# Reading antibody edits against ribosomal protein bS6

The target is small ribosomal subunit protein bS6 from Planctomycetota.

Target sequence: MAATVYEGMFILDSNHYARNPSGVSGKIEKMIQDRGGEILASRLWVEQKLAYPIEDHKKGTYWLTYFRMTGEQLKPLNRDCQLNEDVLRQLILKVDQRLVDTLVSHALGESTSTEEPAAEEGAEAAPAAVATEG

Starting antibody Fv, with heavy (HC) and light (LC) chains each numbered sequentially: VH: QVQLVQSGAEVKKPGASVKVSCKASGYNFADYLIHWVRQAPGQGLEWMGYIHPGMALIKYNEKFRGKATMTSDTSASTAYMELSSLRSDDTAVYYCARPENNFEPAKYWGQGTTVTVSS VL: DIVMTQSPSTLSASVGDRVTITCKASQDISDDLAWYQQKPGKAPKLLISDASSLQSGVPSRFSGSGSGTEFTLTISSLQPDDFATYFCQQDYGSTPTFGQGTKLEIK

Here is the predicted structure of the unmutated complex.
């Protein structure tokens, strides 16, 4: 199976991240690399209040990665993320392979615009959940 | 196990709006994408976009931007798609669907919601 | 958008026949192709992902092949339950797109 490029978005425990930023982000990168993945970009995307509490957390740190990996390793990677106590949620998606260079360059170019959505090919933040919190 | 149950058929007049619901069960709603796909009568399938409830992320097919608005209510395990300013060519069956894994094609489909727009 | 073109549009066949449906992409999509089966009044059913990976519970008479721009779905020995419309779908680009469908009918 040929390796291809994926986008990984991770919601991290903001308290864990604040106490050890490089340790928490380094574990994300290591999980990918341990599965034979090549990190193309890895950066903080945004910290914000969650639209819905996740496991009693009201704030999340969104971490963005682009990595090259064989598809057969994605299910094991998802499982590794589920077992990592620093990761509240993960979303791994295929990216448009024609846009890989653009997406990676943008992630590496220190774009810090907060209005830019997670960079999965024009994905954007959902509107805040209707104010019907359980 | 995994089920997606959609709201019932709708008949609307041009200019109206409609909101289709997709209630999920059998899994953690916050962990998976919900895709919306339409099928006009006698036609093929068109992907409209997705919402990821737990990540609070949406992606629209640009063809449907401004026509469709996707939302979700995680406490009700329900995704919604609202279509505005309906025209007769919006007549179609609208499906919600979920992949087995978010990096894979859609696998679990709702039964479809028929929206008919006629004067 | 990546255009997916299926052939034939309609295929007539008998139970026991071997049938092949072709899907052509307007550009190289690697192996990022899925096949769906749809019966009247029902939602699509995913048969094959990544061009050749058979989904759990799908009969082994279904197989897929191809990469790049040309892909095939093969049913080795047609059964009565297989008369349906078949769609290919690419998952390579920003916007997933479907072929126009191939209707498989009883001869």
């Amino acid at each position: 199976m040929a390796a291809t490029v994926y986008e990984g978005m991770f919601i991290l425990d903001s308290n864990h991240y604040a106490r050890n930023p490089s340790g928490v982000s380094g574990k994300i990168e290591k999980m990918i690399q341990d599965r034979g993945g090549e990190i193309l970009a890895s950066r903080l995307w945004v910290e914000q209040k969650l639209a819905y509490p996740i496991e009693d957390h009201k704030k999340g740190t969104y971490w963005l990665t682009y990595f090259r990996m064989t598809g057969e390793q994605l299910k094991p990677l998802n499982r590794d993320c589920q077992l990592n106590e620093d990761v509240l949620r993960q979303l791994i998606l295929k990216v448009d392979q024609r846009l890989v260079d653009t997406l990676v360059s943008h992630a590496l170019g220190e774009s810090t615009s907060t209005e830019e959505p997670a960079a999965e090919e024009g994905a954007e933040a959902a509107p805040a959940a209707v104010a019907t919190e359980g | 196990q995994v089920q997606l149950v959609q709201s019932g058929a709708e008949v609307k007049k041009p200019g109206a709006s409609v909101k289709v619901s997709c209630k999920a069960s059998g899994y953690n709603f916050a962990d998976y994408l919900i895709h919306w796909v339409r099928q006009a009568p006698g036609q093929g399938l068109e992907w409209m976009g997705y919402i990821h409830p737990g990540m609070a992320l949406i992606k629209y097919n640009e063809k449907f931007r401004g026509k469709a608005t996707m939302t979700s209510d995680t406490s009700a395990s329900t995704a919604y798609m609202e279509l505005s300013s309906l025209r007769s060519d919006d007549t179609a069956v609208y499906y919600c669907a979920r992949p087995e894994n978010n990096f894979e094609p859609a696998k679990y489909w709702g039964q479809g919601t028929t929206v008919t727009v006629s004067s | 958008d990546i255009v997916m073109t299926q052939s034939p549009s309609t295929l007539s066949a008998s139970v026991g026949d071997r049938v092949t449906i072709t899907c052509k992409a307007s550009q190289d999509i690697s192996d990022d192709l899925a096949w769906y089966q749809q019966k009247p009044g029902k939602a699509p059913k995913l048969l094959i992902s990544d061009a050749s990976s058979l989904q759990s519970g799908v009969p082994s008479r279904f197989s897929g092949s191809g990469s790049g721009t040309e892909f095939t779905l093969t049913i080795s020995s047609l059964q009565p339950d297989d008369f349906a419309t078949y769609f290919c779908q690419q998952d390579y680009g920003s916007t997933p797109t479907f072929g126009q469908g191939t209707k498989l009918e009883i001869k």

Every structure here, and every verdict on whether binding rises, falls or holds, is computed rather than measured.

## 1. HC N101→G

Does HC N101→G undermine what the starting design does well? Yes, predicted binding falls sharply. In CDR-H3, the asparagine rests against target K75, whereas the glycine design cannot be placed reliably. Losing the side chain may both remove that support and loosen the loop. The starting design remains the current lead.

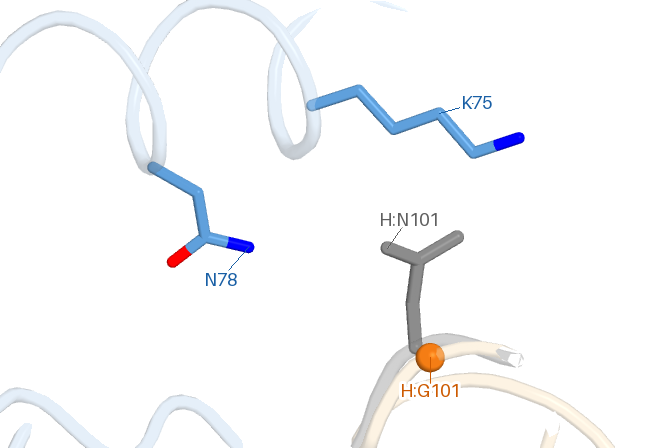
HC N101→G beside target K75 and N78, with the old side chain gray, the new residue orange and the target blue. In every panel, a dashed line is a polar contact in that particular model; the text goes by what most predictions agree on, which may be fewer bonds.

## 2. HC M55→V

What is the net effect of HC M55→V? A large loss in predicted binding. This CDR-H2 methionine lies across target strand residues M9, I11, Y62, R89 and L91. Valine yields no dependable complex, perhaps because its short, branched side chain cannot span this mostly hydrophobic patch.

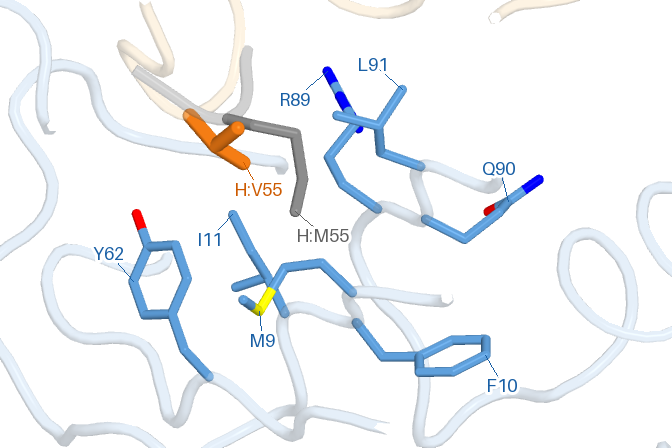
HC M55→V overlaid on the current lead's pose, near target M9, I11, Y62 and L91.

## 3. HC I58→D

Before HC I58→D goes on an order sheet, is it expected to hurt binding? Yes, badly. In CDR-H2, the isoleucine touches target A126 and shares a backbone hydrogen bond with target E124. Aspartate leaves the binding arrangement uncertain, and its charge may be unwelcome beside this acidic stretch.

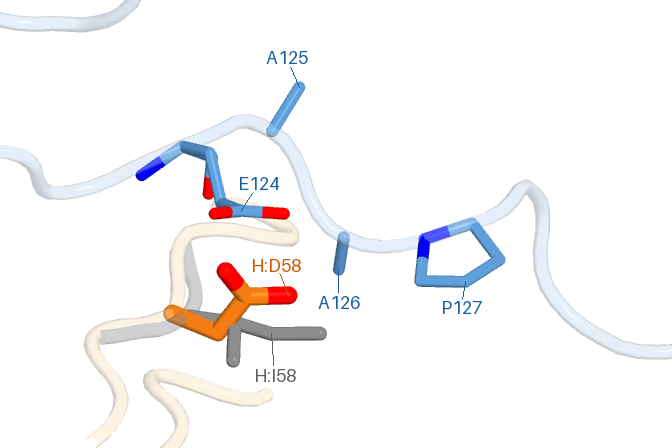
HC I58→D overlaid on the current lead's pose, near target E124 and A126.

## 4. HC F103→V

Is predicted binding lower or higher after HC F103→V? Neither, so the current lead stays. The CDR-H3 phenylalanine contacts target L74, K75 and I92. Valine trades K75 for target Y6 and L93, while salt bridges from HC D31 to target R89 and LC D50 to target K94 disappear. The new hydrophobic contacts may offset those losses.

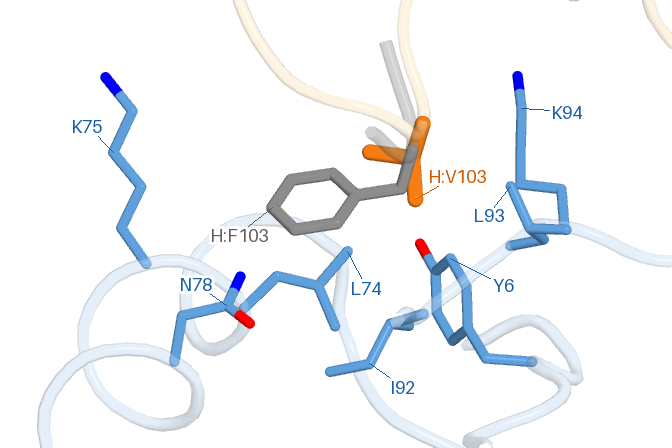
HC F103→V among target Y6, L74, K75, I92 and L93.

## 5. HC D31→Y

What happens when the antibody carries HC D31→Y? Modelled binding deteriorates greatly. The CDR-H1 aspartate forms a salt bridge with target R89, and no trustworthy complex emerges with tyrosine. The lost charge, the added bulk or both could be responsible.

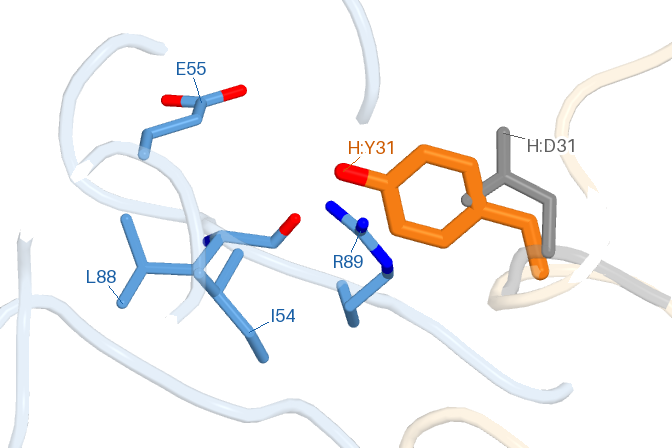
HC D31→Y overlaid on the current lead's pose, near target L88 and R89.

## 6. LC G93→A

Does LC G93→A undermine the current lead? Yes, it is predicted to bind less well. This CDR-L3 glycine grazes target D96 and R98. Alanine brushes only D96, and LC Q27 loses its hydrogen bond to target R98, suggesting that even a methyl group disturbs the local fit.

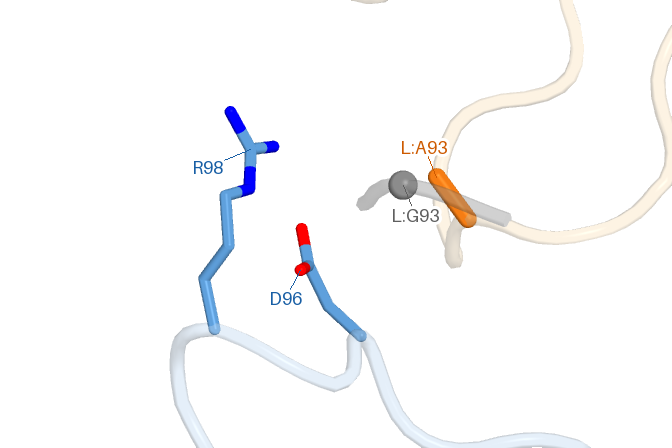
LC G93→A beside target D96 and R98.

## 7. HC A56→K

Where does HC A56→K leave binding on balance? Far weaker, by prediction. The CDR-H2 alanine pairs its backbone with that of target A126 through a hydrogen bond. The lysine design finds no convincing placement, so it is only a guess that the long, charged side chain disrupts this pairing.

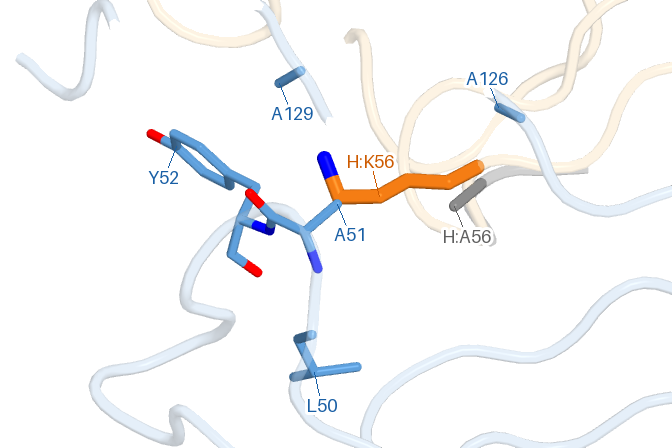
HC A56→K overlaid on the current lead's pose, near target Y52 and A126.

## 8. HC M55→H

Would ordering HC M55→H mean sacrificing binding? Yes, a great deal of it is expected to go. Methionine covers the patch around target M9, I11 and L91, but the histidine design has no clear position on the target. Its polar ring probably suits those greasy side chains poorly.

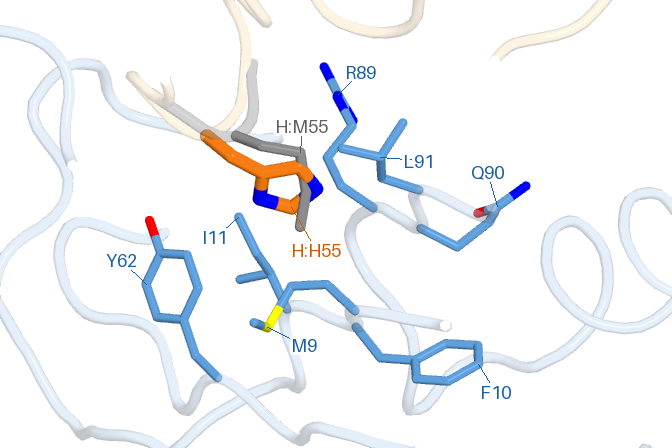
HC M55→H overlaid on the current lead's pose, near target M9, I11 and L91.

## 9. HC M55→I

Is binding weaker or stronger after HC M55→I? Much weaker in the prediction. No reliable complex replaces methionine's contacts with the target strands. Isoleucine, like valine, is hydrophobic but branches close to the backbone, so shape and reach appear to matter too.

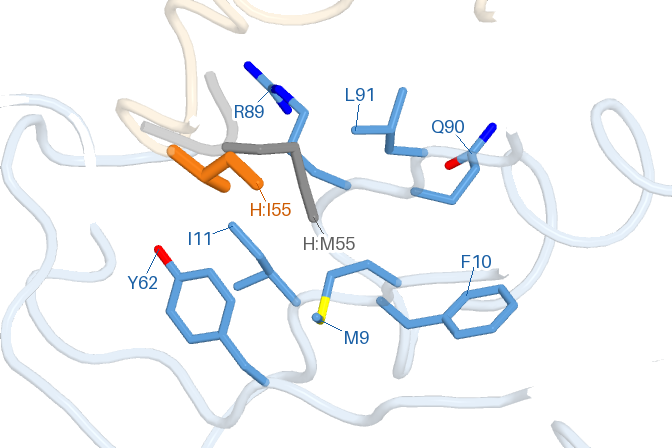
HC M55→I overlaid on the current lead's pose, near target M9, Y62 and L91.

## 10. HC F103→W

How does binding respond to HC F103→W? It is predicted to improve greatly, and this design becomes the current lead. Tryptophan keeps the contacts with target L74, K75 and I92 and adds N78. Its larger ring plausibly fills the space between helix and strand more completely. Elsewhere, HC M55 reaches target F10, and HC K59 gains a salt bridge with target E120.

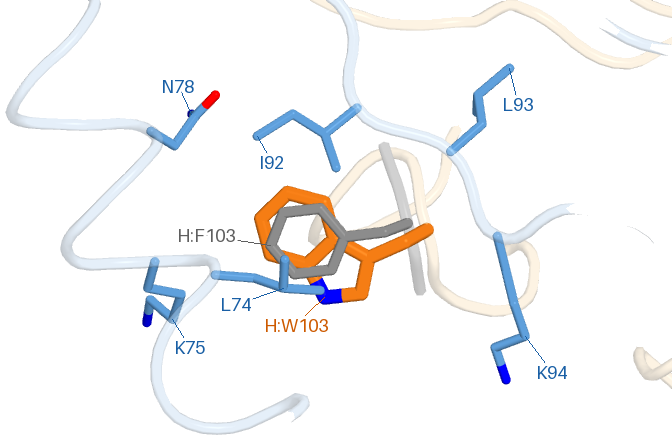
HC F103→W among target L74, K75, N78 and I92.

## 11. HC G54→A

Does HC G54→A erode what the current lead does well? Yes, computed binding drops steeply. In CDR-H2, glycine makes a backbone hydrogen bond with target Y52, while alanine leans on target R89 instead. The loop may need a backbone shape that glycine adopts more easily.

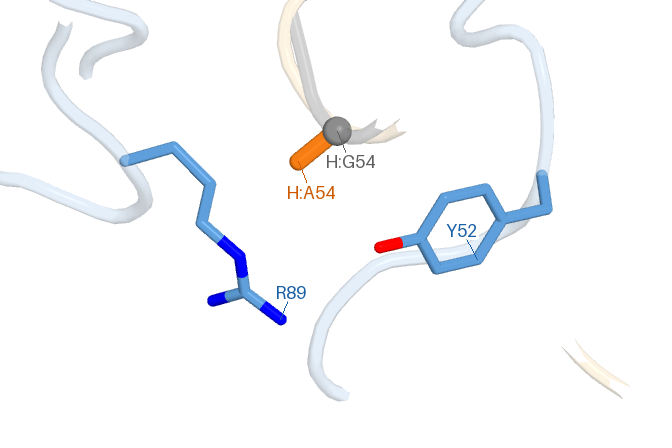
HC G54→A beside target Y52 and R89.

## 12. HC G54→S

What is the overall effect of HC G54→S? A heavy predicted loss of binding. Where glycine bonds to target Y52, serine gives no credible complex. Alongside the alanine result, this suggests little tolerance for even a small side chain, polar or not.

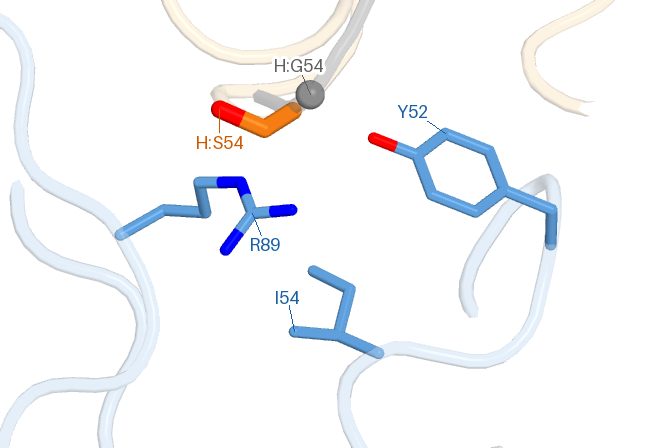
HC G54→S overlaid on the current lead's pose, near target Y52, I54 and R89.

## 13. LC D91→Y

If LC D91→Y goes on the order sheet, does binding suffer? No, the prediction is essentially neutral, and the edit is not kept. Either residue at this CDR-L3 position only skims target K94, which may explain the tolerance. HC K59 loses its salt bridge with target E120 and HC Y60 its contact with target E124, at no evident cost.

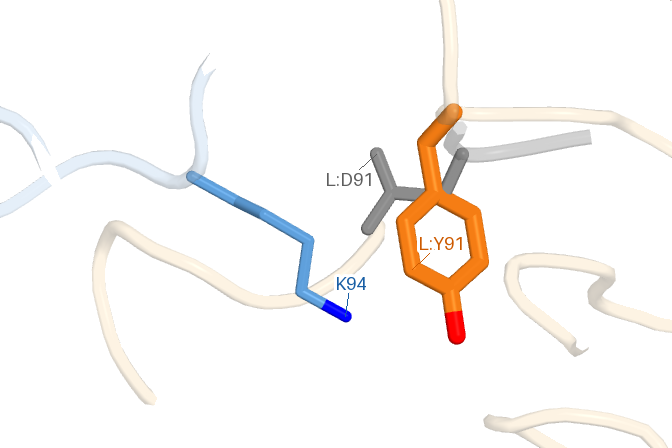
LC D91→Y beside target K94.

## 14. HC D31→Y with HC W103

Is binding lower or higher after HC D31→Y, now that HC W103 is present? It is again predicted to be far lower. Tyrosine here lies against target Q82 and R89, but these contacts apparently cannot compensate for replacing a small, salt-bridging residue with a bulky, neutral one.

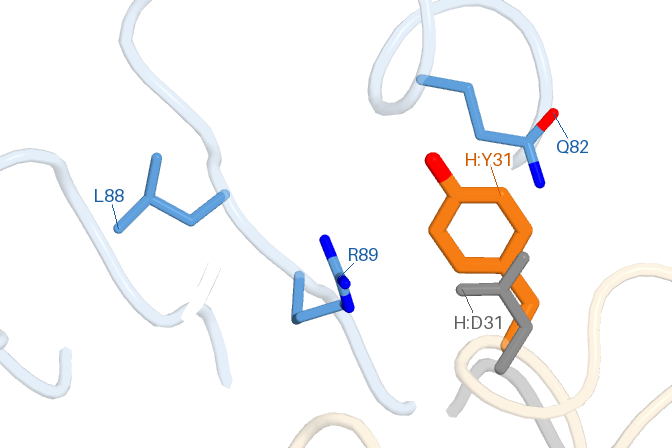
HC D31→Y beside target Q82, L88 and R89.

## 15. HC A30→L

What happens to binding with HC A30→L? It improves in the model, so the edit joins HC W103 in the current lead. In CDR-H1, alanine scarcely reaches target Y52 and R89, whereas leucine settles against both, probably burying more nonpolar surface. The gain comes despite losing the HC D31 salt bridge to target R89 and the HC Y60 contact with target E124.

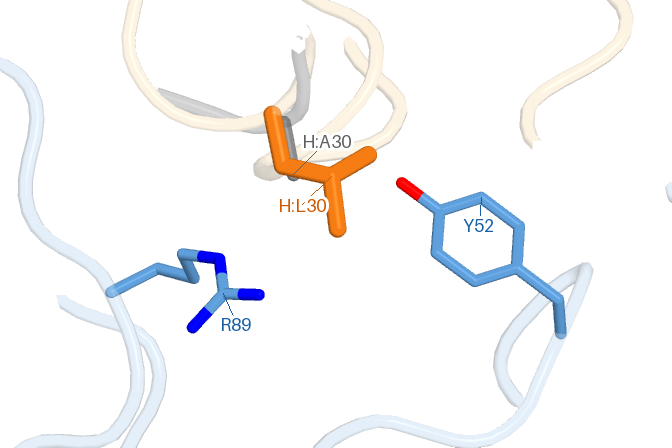
HC A30→L beside target Y52 and R89.

## 16. HC M55→F

Does HC M55→F undercut the current lead? No, predicted binding improves, and this design takes over. Methionine by now touches target M9, F10, I11, R89, Q90 and L91, with a backbone hydrogen bond to Y62. Phenylalanine packs against all of them, without that bond. Its broad, nonpolar ring may cover the strands in a way that valine, isoleucine and histidine cannot.

Nearby, target R89 gains a backbone hydrogen bond with HC L30 and regains its salt bridge with HC D31, while HC L33 meets target L93. Target Y52 loses its contact with HC L30 and its backbone hydrogen bonds with HC P53 and G54, so the benefit may reflect a wider resettling.

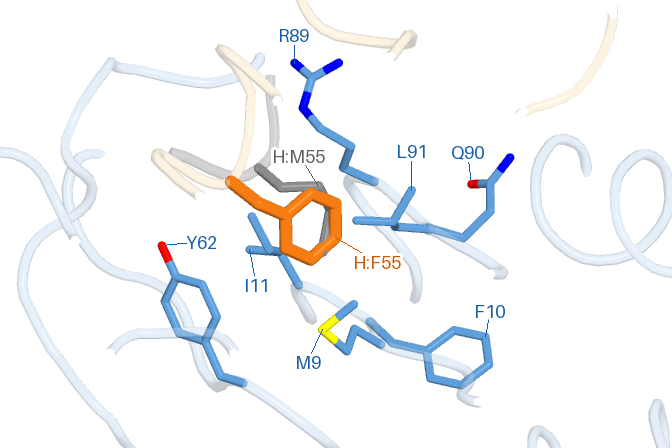
HC M55→F among target M9, F10, I11, Y62, R89, Q90 and L91.

## 17. HC W103→Q

What is the net result of HC W103→Q? A large drop in expected binding, so tryptophan stays. Of its target partners L74, K75, N78 and I92, glutamine retains only L74. HC L30 regains target Y52, but LC Y92 loses target R98. A smaller, polar side chain seems unable to fill this site.

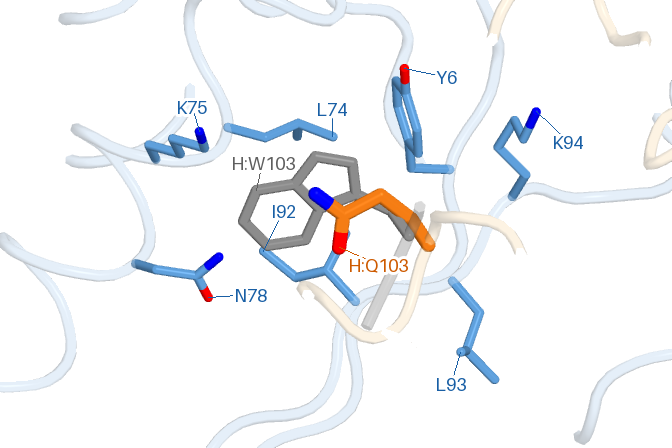
HC W103→Q among target L74, K75, N78 and I92.

## What bS6 wants from a binder

The best design overall carries HC A30→L, M55→F and F103→W, and is predicted to bind far better than the start.

Its sequence: VH: QVQLVQSGAEVKKPGASVKVSCKASGYNFLDYLIHWVRQAPGQGLEWMGYIHPGFALIKYNEKFRGKATMTSDTSASTAYMELSSLRSDDTAVYYCARPENNWEPAKYWGQGTTVTVSS VL: DIVMTQSPSTLSASVGDRVTITCKASQDISDDLAWYQQKPGKAPKLLISDASSLQSGVPSRFSGSGSGTEFTLTISSLQPDDFATYFCQQDYGSTPTFGQGTKLEIK

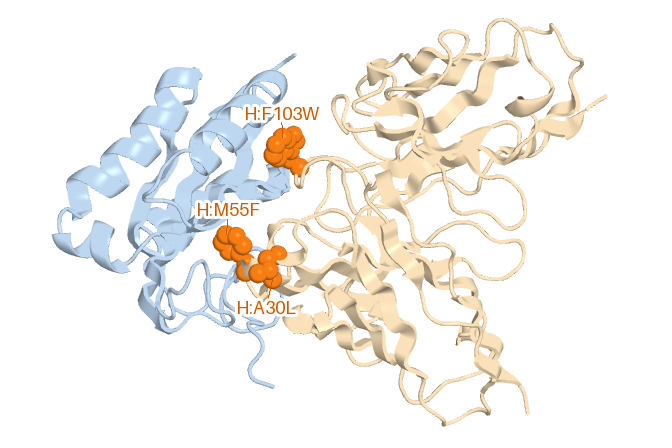
The final complex, with the target pale blue, the antibody pale orange and the side chains that differ from the start as orange spheres.

The predictions favor two aromatic anchors: phenylalanine at HC 55, across the strands around target M9, I11 and L91, and tryptophan at HC 103, against target L74, K75, N78 and I92. Beside target R89, they prefer leucine at HC 30 and aspartate at HC 31, although that salt bridge appears dispensable in some designs.

The light chain supplies largely polar contacts in the confidently modelled final complex. LC D32, D50 and D91 form salt bridges with target K94, while LC S94 and Q27 hydrogen-bond to target D96 and R98, respectively. Of these antibody residues, only D91 is varied, with little effect.

The predictions also favor keeping glycine at HC 54 and LC 93. They argue against valine, isoleucine or histidine at HC 55, glutamine at HC 103, tyrosine at HC 31, lysine at HC 56, aspartate at HC 58 and glycine at HC 101.